Student: The target is a hotdog fold thioesterase from Actinomycetota: MTAIPDSAPASADERVTGETGHEYLARRGLGALADRMGIEFPEFTPTRAVATMPVEGNTQPMGLVHGGAYVVLAESLGSMHANFLAPEGFAAVGIDINATHTASATAGIVTGVCTPVHLGRTLTVHEIAITDERGRRCSTVRITNLYKRLA

The starting design is a 90-residue minibinder: MLEFLESFIAEALSFLASVLKTDISQKKKKFITLAVTGYLQRQKNRFDAFMDRLKNGGFSEEEKKAKEEQFKEVLRLQLKQFMNFVKNLM

Folding the sequences together gives this model.
Amino acid sequence: MTAIPDSAPASADERVTGETGHEYLARRGLGALADRMGIEFPEFTPTRAVATMPVEGNTQPMGLVHGGAYVVLAESLGSMHANFLAPEGFAAVGIDINATHTASATAGIVTGVCTPVHLGRTLTVHEIAITDERGRRCSTVRITNLYKRLA
Amino acid sequence: MLEFLESFIAEALSFLASVLKTDISQKKKKFITLAVTGYLQRQKNRFDAFMDRLKNGGFSEEEKKAKEEQFKEVLRLQLKQFMNFVKNLM
């Protein structure tokens, strides 16, 4: 049996940590893939996260943002936010991601806005809306994370 | 484009200098210095990769100029976002 009782995650408004979202991101870093792709987080709070990704350097052969690049942007948002809200002694592990791409950008940046849909005891679900600079929806993503106790 | 990169770096370092003059702890100053210098290295790497793609992409001179201006706009925007990020660490 575990030595430390599990904490039940609260709603997004009730999951207040001692570390700010910006402090958390600075401590953890974004990882080499997100850094290589130019992903940055202008906003990261207990109730939502916002990240940007440049089009340049993240395109498929026809000059559109690669469909998988939208998925990486969304994964970065949802996984980092789930881990930020994780109870002490737990990490969030991505177990499912689903993306539907309905447009794509050819220049500038795309912006992902991530909000929790469900913050459960063992699972979290986040929704990510990705838009271009004109506000056109390029991708809609849902990610499910599983909280696992760290060994 | 080299002049842009030099200006970009100078702006970031000027910002860092202003942060180091504030009354935040030495631990925070050291941490922020590492964050800014790491950020600049990553942007230098992106700059170099962009210039390589521009050189090898078979673009017309008009296309190259348009892509350069777009790249500059994105990097300027992201630098402003990064500076705000650093302010939230202070």

How does it sit?

Tutor: The structures and binding effects here are all computed predictions, not experimental measurements. Two binder helices form the interface. Helix 2 sets R42 and R53 against the target's acidic D35 and E56. Helix 3 runs from target G108 and I109, past E40, to a target helix bearing H22, L25 and A26.

Student: Binder R46, in helix 2, rests against target G38. What does R46->N do?

Tutor: It is predicted to weaken binding greatly, and no reliable pose emerges. Asparagine may be too short to replace arginine's contact with that loop, at least in these surroundings.

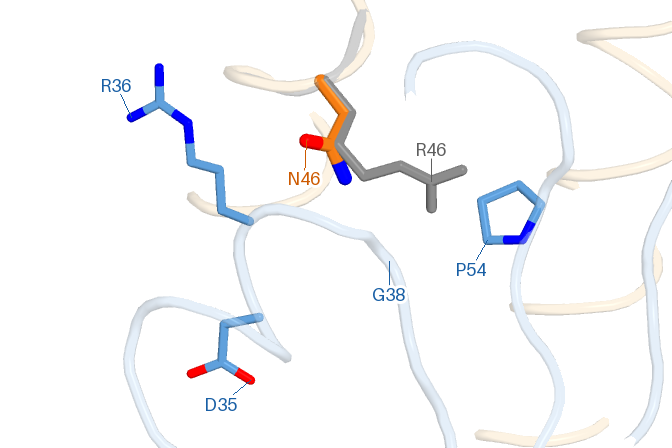
Binder R46->N is overlaid on the earlier pose near target D35 and G38, with the old side chain gray, the new one orange and target residues blue. Dashes in these pictures mark polar contacts in a single prediction; only those that persist from model to model count as bonds in the text.

Student: In helix 3, binder F85 lies against target H22, L25 and A26. What about F85->H?

Tutor: That candidate ranks far worse, with its placement uncertain. Histidine keeps a ring, but a smaller, more polar one, which probably suits the leucine and alanine poorly.

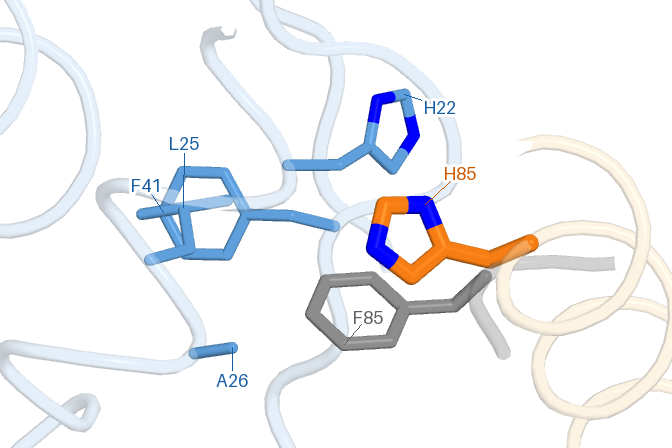
Binder F85->H is overlaid on the earlier pose beside target H22, L25 and A26.

Student: Binder Y39, in helix 2, touches target E40 and hydrogen-bonds to it. How does Y39->F fare?

Tutor: Predicted affinity is about unchanged, so the start remains the running best. The ring still meets E40 without its hydroxyl. Among other shifts, binder R42 gains a salt bridge to E40, perhaps offsetting the lost hydrogen bond.

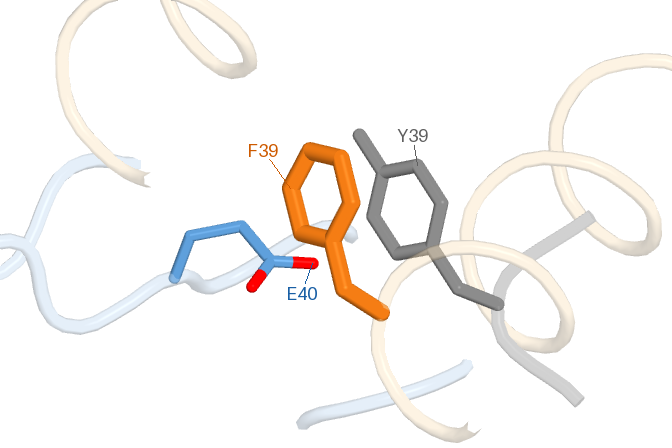
Binder Y39->F is shown beside target E40.

Student: And N88->S, where the binder's helix 3 meets target H22?

Tutor: Predicted affinity falls steeply. There is no dependable pose to inspect, but serine may be too short to reach the histidine.

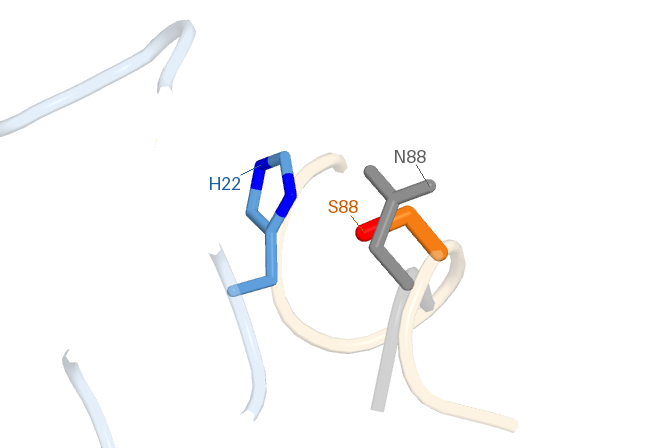
Binder N88->S is overlaid on the earlier pose next to target H22.

Student: Binder V74, also in helix 3, nestles against target G108 and I109. What happens with V74->L?

Tutor: It ranks far worse, and the binder finds no convincing position. Both side chains are hydrophobic, so leucine's extra length or different branching is the likely problem.

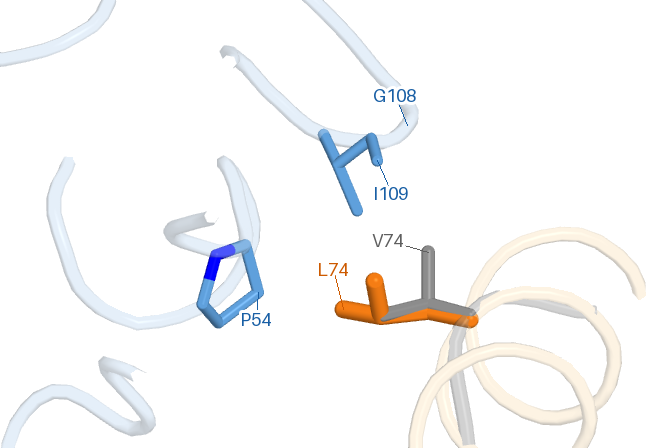
Binder V74->L is overlaid on the earlier pose by target G108 and I109.

Student: One candidate combines R53->W, Q78->M and N88->R. Binder R53 forms a salt bridge with target E56, Q78 hydrogen-bonds to the target's G38 backbone and touches E40, and N88 meets target H22. How does it rank?

Tutor: Far worse, with no trustworthy pose. Tryptophan cannot keep the salt bridge, nor methionine donate the hydrogen bond, but the blame cannot be divided among these changes.

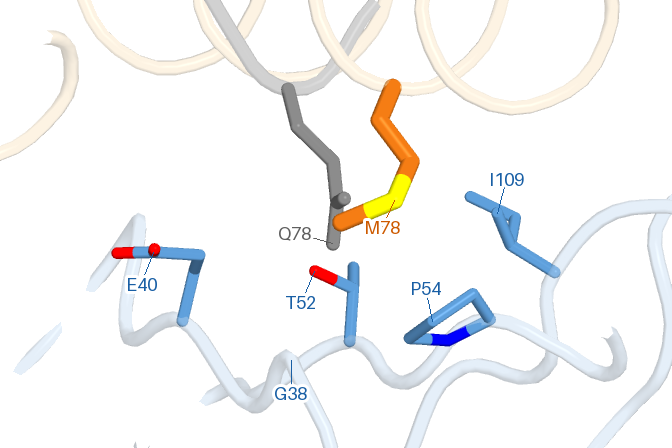
Binder Q78->M is shown with target G38, E40 and T52.

Student: Back at binder F85, which covers target H22, L25 and A26, what does F85->A do?

Tutor: It is predicted to weaken binding sharply, leaving the arrangement unresolved. Together with the histidine result, this suggests that the patch needs a large nonpolar side chain.

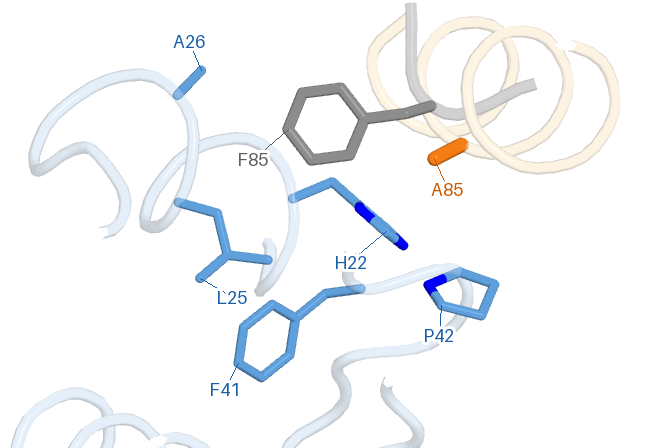
Binder F85->A is shown facing target H22, L25 and A26.

Student: What about F50->K, Q70->M and L89->M together? Binder F50 leans on target E56, Q70 only grazes target A107, and L89 contacts target H22, E23 and A26.

Tutor: Predicted affinity falls a long way, and no clear pose remains. Lysine could in principle pair with E56, but losing the ring or the branched leucine may cost more. No change is isolated here.

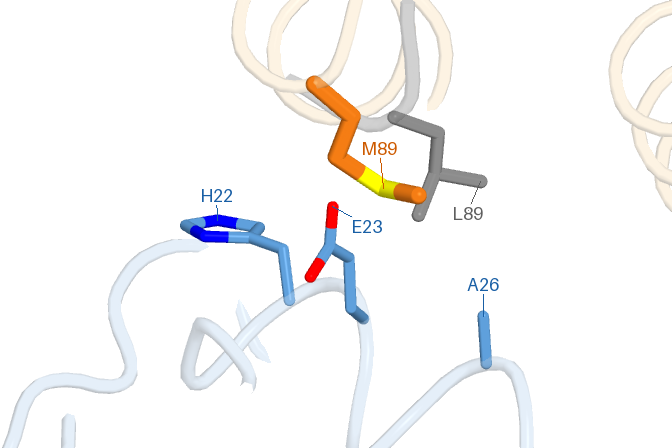
Binder L89->M is overlaid on the earlier pose near target H22, E23 and A26.

Student: Suppose binder V74, against target G108 and I109, becomes aromatic through V74->Y?

Tutor: The candidate ranks far worse and cannot be placed reliably. Both larger replacements fare badly, which suggests there is little room beside that loop.

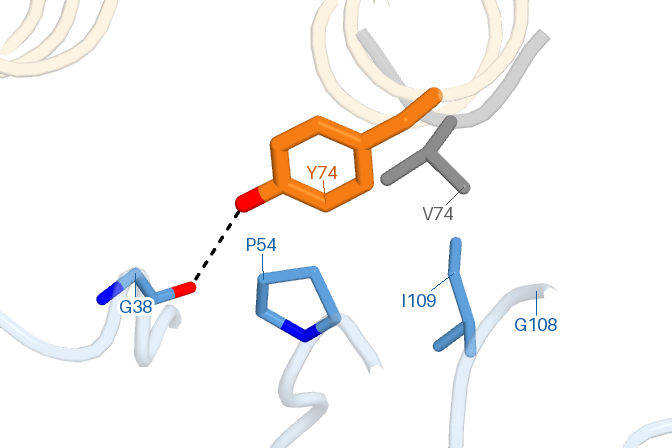
Binder V74->Y is shown with target P54, G108 and I109.

Student: The binder's own G38, in helix 2, has no consistent contact with the target. What does G38->R do?

Tutor: It is predicted to strengthen binding, and this becomes the running best. Arginine hydrogen-bonds to the backbone of target A26 and R27, near a helix end where exposed carbonyls probably welcome a positive donor. Binder R42 also gains a salt bridge to target E40 as Y39 loses its hydrogen bond there, and binder Q78 replaces Q81 in bonding to target T52.

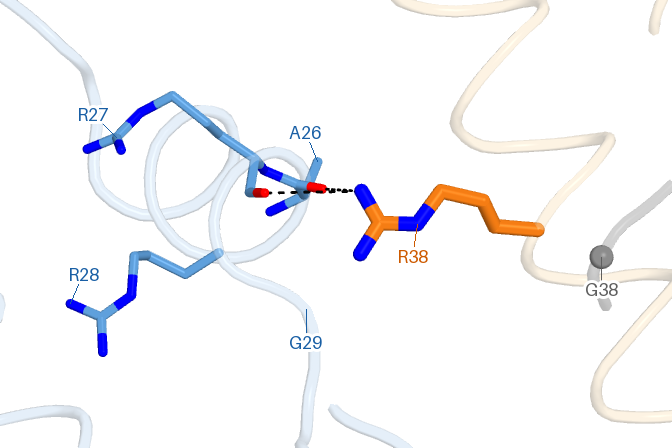
Binder G38->R is shown beside target A26, R27 and G29.

Student: In that design, binder F31 in helix 2 touches target E23, A26 and R27. What about F31->L?

Tutor: Predicted affinity rises, so L31 joins R38 in the running best. Leucine touches the same residues, while binder Q81 regains its bond to target T52 and binder R42 loses its salt bridge to target D35. Leucine may fit more easily, but the contacts do not clearly explain the gain.

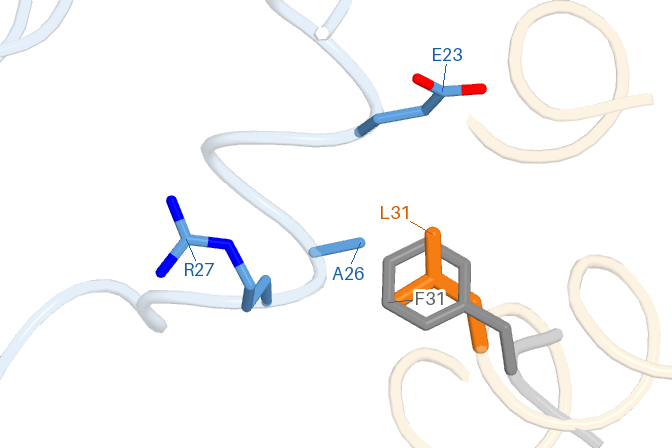
Binder F31->L is shown against target E23, A26 and R27.

Student: Now take Q81->L, N88->S and L89->F in helix 3. Binder Q81 touches target P42 and bonds to T52, N88 meets target H22, and L89 contacts target H22, E23 and A26.

Tutor: Together they rank far worse. L81 keeps P42 but loses the hydrogen bond, S88 makes no lasting contact, and F89 gives up A26. Binder L31 and F85 lose target A26 too, and L31 also loses R27, suggesting a looser fit along the whole target helix.

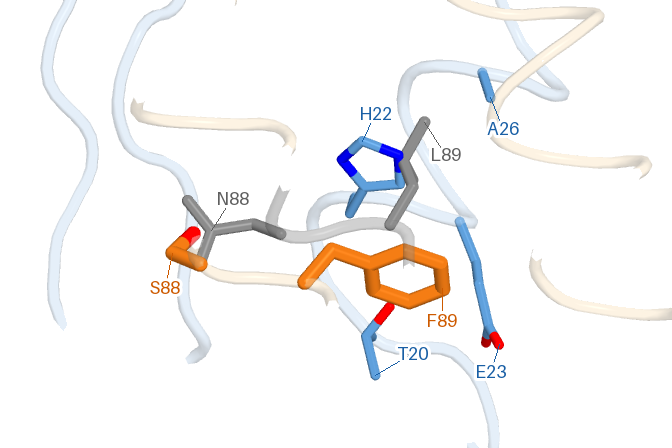
Binder L89->F and N88->S are shown near target H22, E23 and A26.

Student: What of L31->F, Y39->R and R46->K in helix 2? Binder L31 meets target E23, A26 and R27, Y39 touches target E40, and R46 touches target G38.

Tutor: The set is predicted to weaken binding severely, with no settled pose. It reverses the favorable leucine change, though the others may contribute. A positive charge placed near E40 is apparently not enough to compensate.

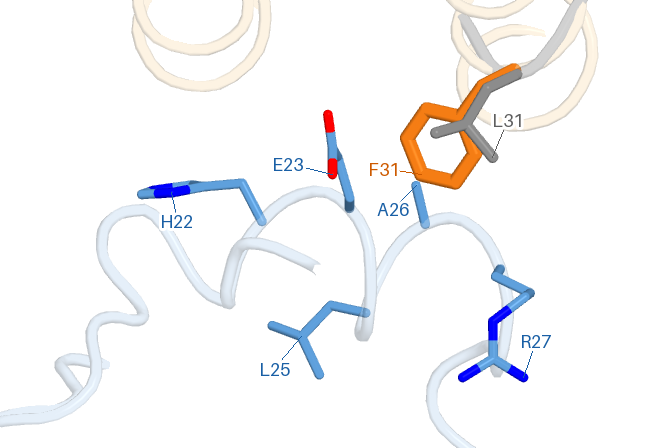
Binder L31->F is overlaid on the earlier pose beside target E23, A26 and R27.

Student: Binder Q70, in helix 3, makes no regular target contact in the running best. How does Q70->D fare?

Tutor: It ranks better and is carried forward with L31 and R38. Aspartate hydrogen-bonds to the backbone of target G108. Its short carboxylate probably accepts that bond from the backbone NH, anchoring this end of the interface.

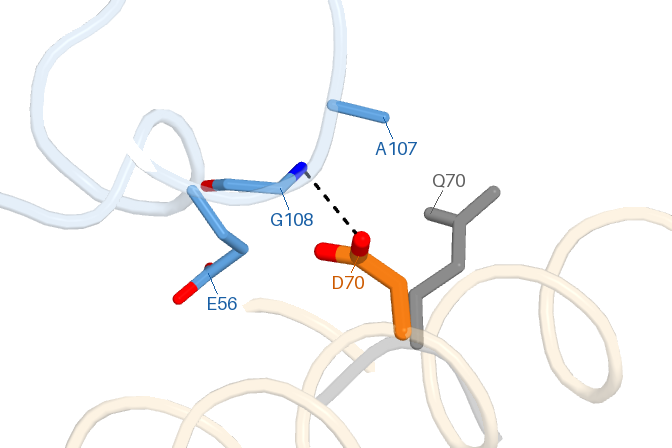
Binder Q70->D is shown by target A107 and G108.

Student: Binder R46 still rests against target G38. What follows from R46->P?

Tutor: Predicted affinity falls sharply. Proline touches target P54 instead. Although binder R38 and R42 pick up contacts, R38 loses its bond to target R27 and binder D70 its bond to target G108. Proline lacks a backbone NH, so it may distort helix 2 and shift the interface.

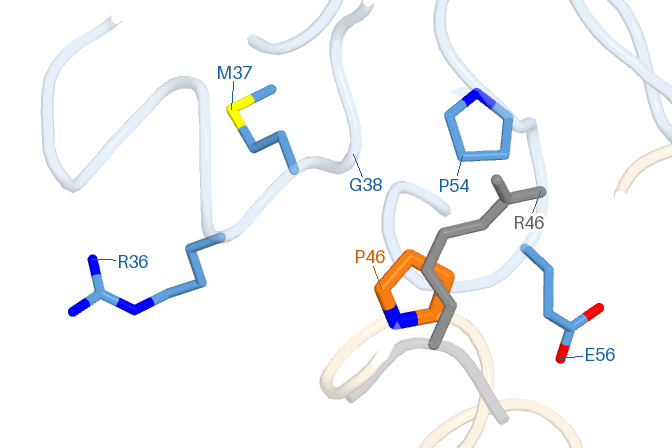
Binder R46->P is shown near target G38 and P54, with the old binder overlaid on the new pose.

Student: And Y39->F, Q43->K and R46->N together in helix 2? Binder Y39 touches target E40, Q43 hydrogen-bonds to it, and R46 touches target G38.

Tutor: This candidate is predicted to strengthen binding and becomes the running best. F39 stays against E40, K43 touches it and forms a salt bridge, and N46 hydrogen-bonds to the backbone of target D35. Binder R42 also settles against E40, while binder F85 loses target A26. In the starting design, Y39->F alone is neutral and R46->N alone ranks far worse, so context seems to matter. The new salt bridge may help, but no single change can take the credit.

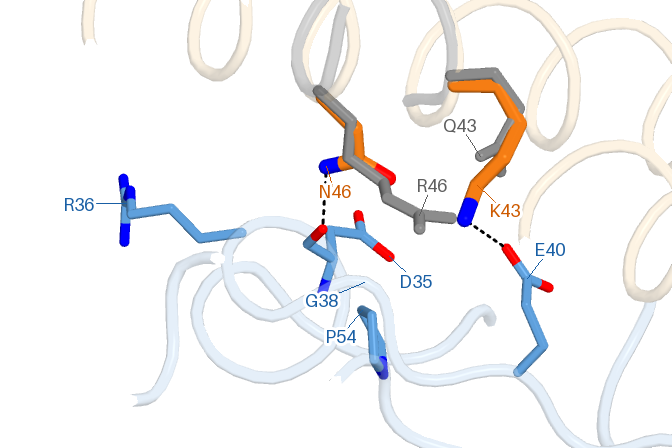
Binder R46->N and Q43->K are shown with target D35, G38 and E40.

Student: Which design is best overall?

Tutor: That one, which ranks far better than the start and has a confidently predicted interface. It carries F31->L, G38->R, Y39->F, Q43->K, R46->N and Q70->D: MLEFLESFIAEALSFLASVLKTDISQKKKKLITLAVTRFLQRKKNNFDAFMDRLKNGGFSEEEKKAKEEDFKEVLRLQLKQFMNFVKNLM

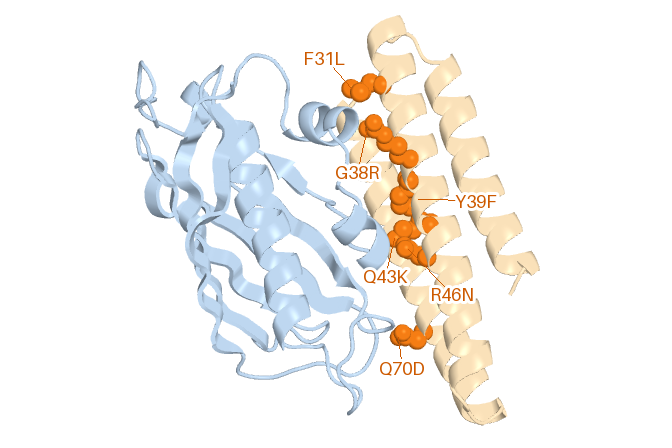
The whole final complex is shown with the target pale blue, the binder pale orange and side chains that differ from the start as orange spheres.

Student: What does this target want from a binder?

Tutor: Along the target helix from H22 to R27, the predictions favor nonpolar cover from binder L31, F85 and L89, with N88 alongside. Around the target's acidic E40 and E56, the best design places positive R42, K43 and R53 beside aromatic F39 and F50. The predictions also favor side chains that bond to target backbone: a long donor at binder position 38 and a short acceptor at 70, accompanied by Q78 and, in its final surroundings, N46. Against target I109, binder L77 and a compact V74 supply hydrophobic contact.

In the binder, the predictions argue against enlarging V74, making F85 small or polar, shortening N88 to serine, or putting proline at position 46.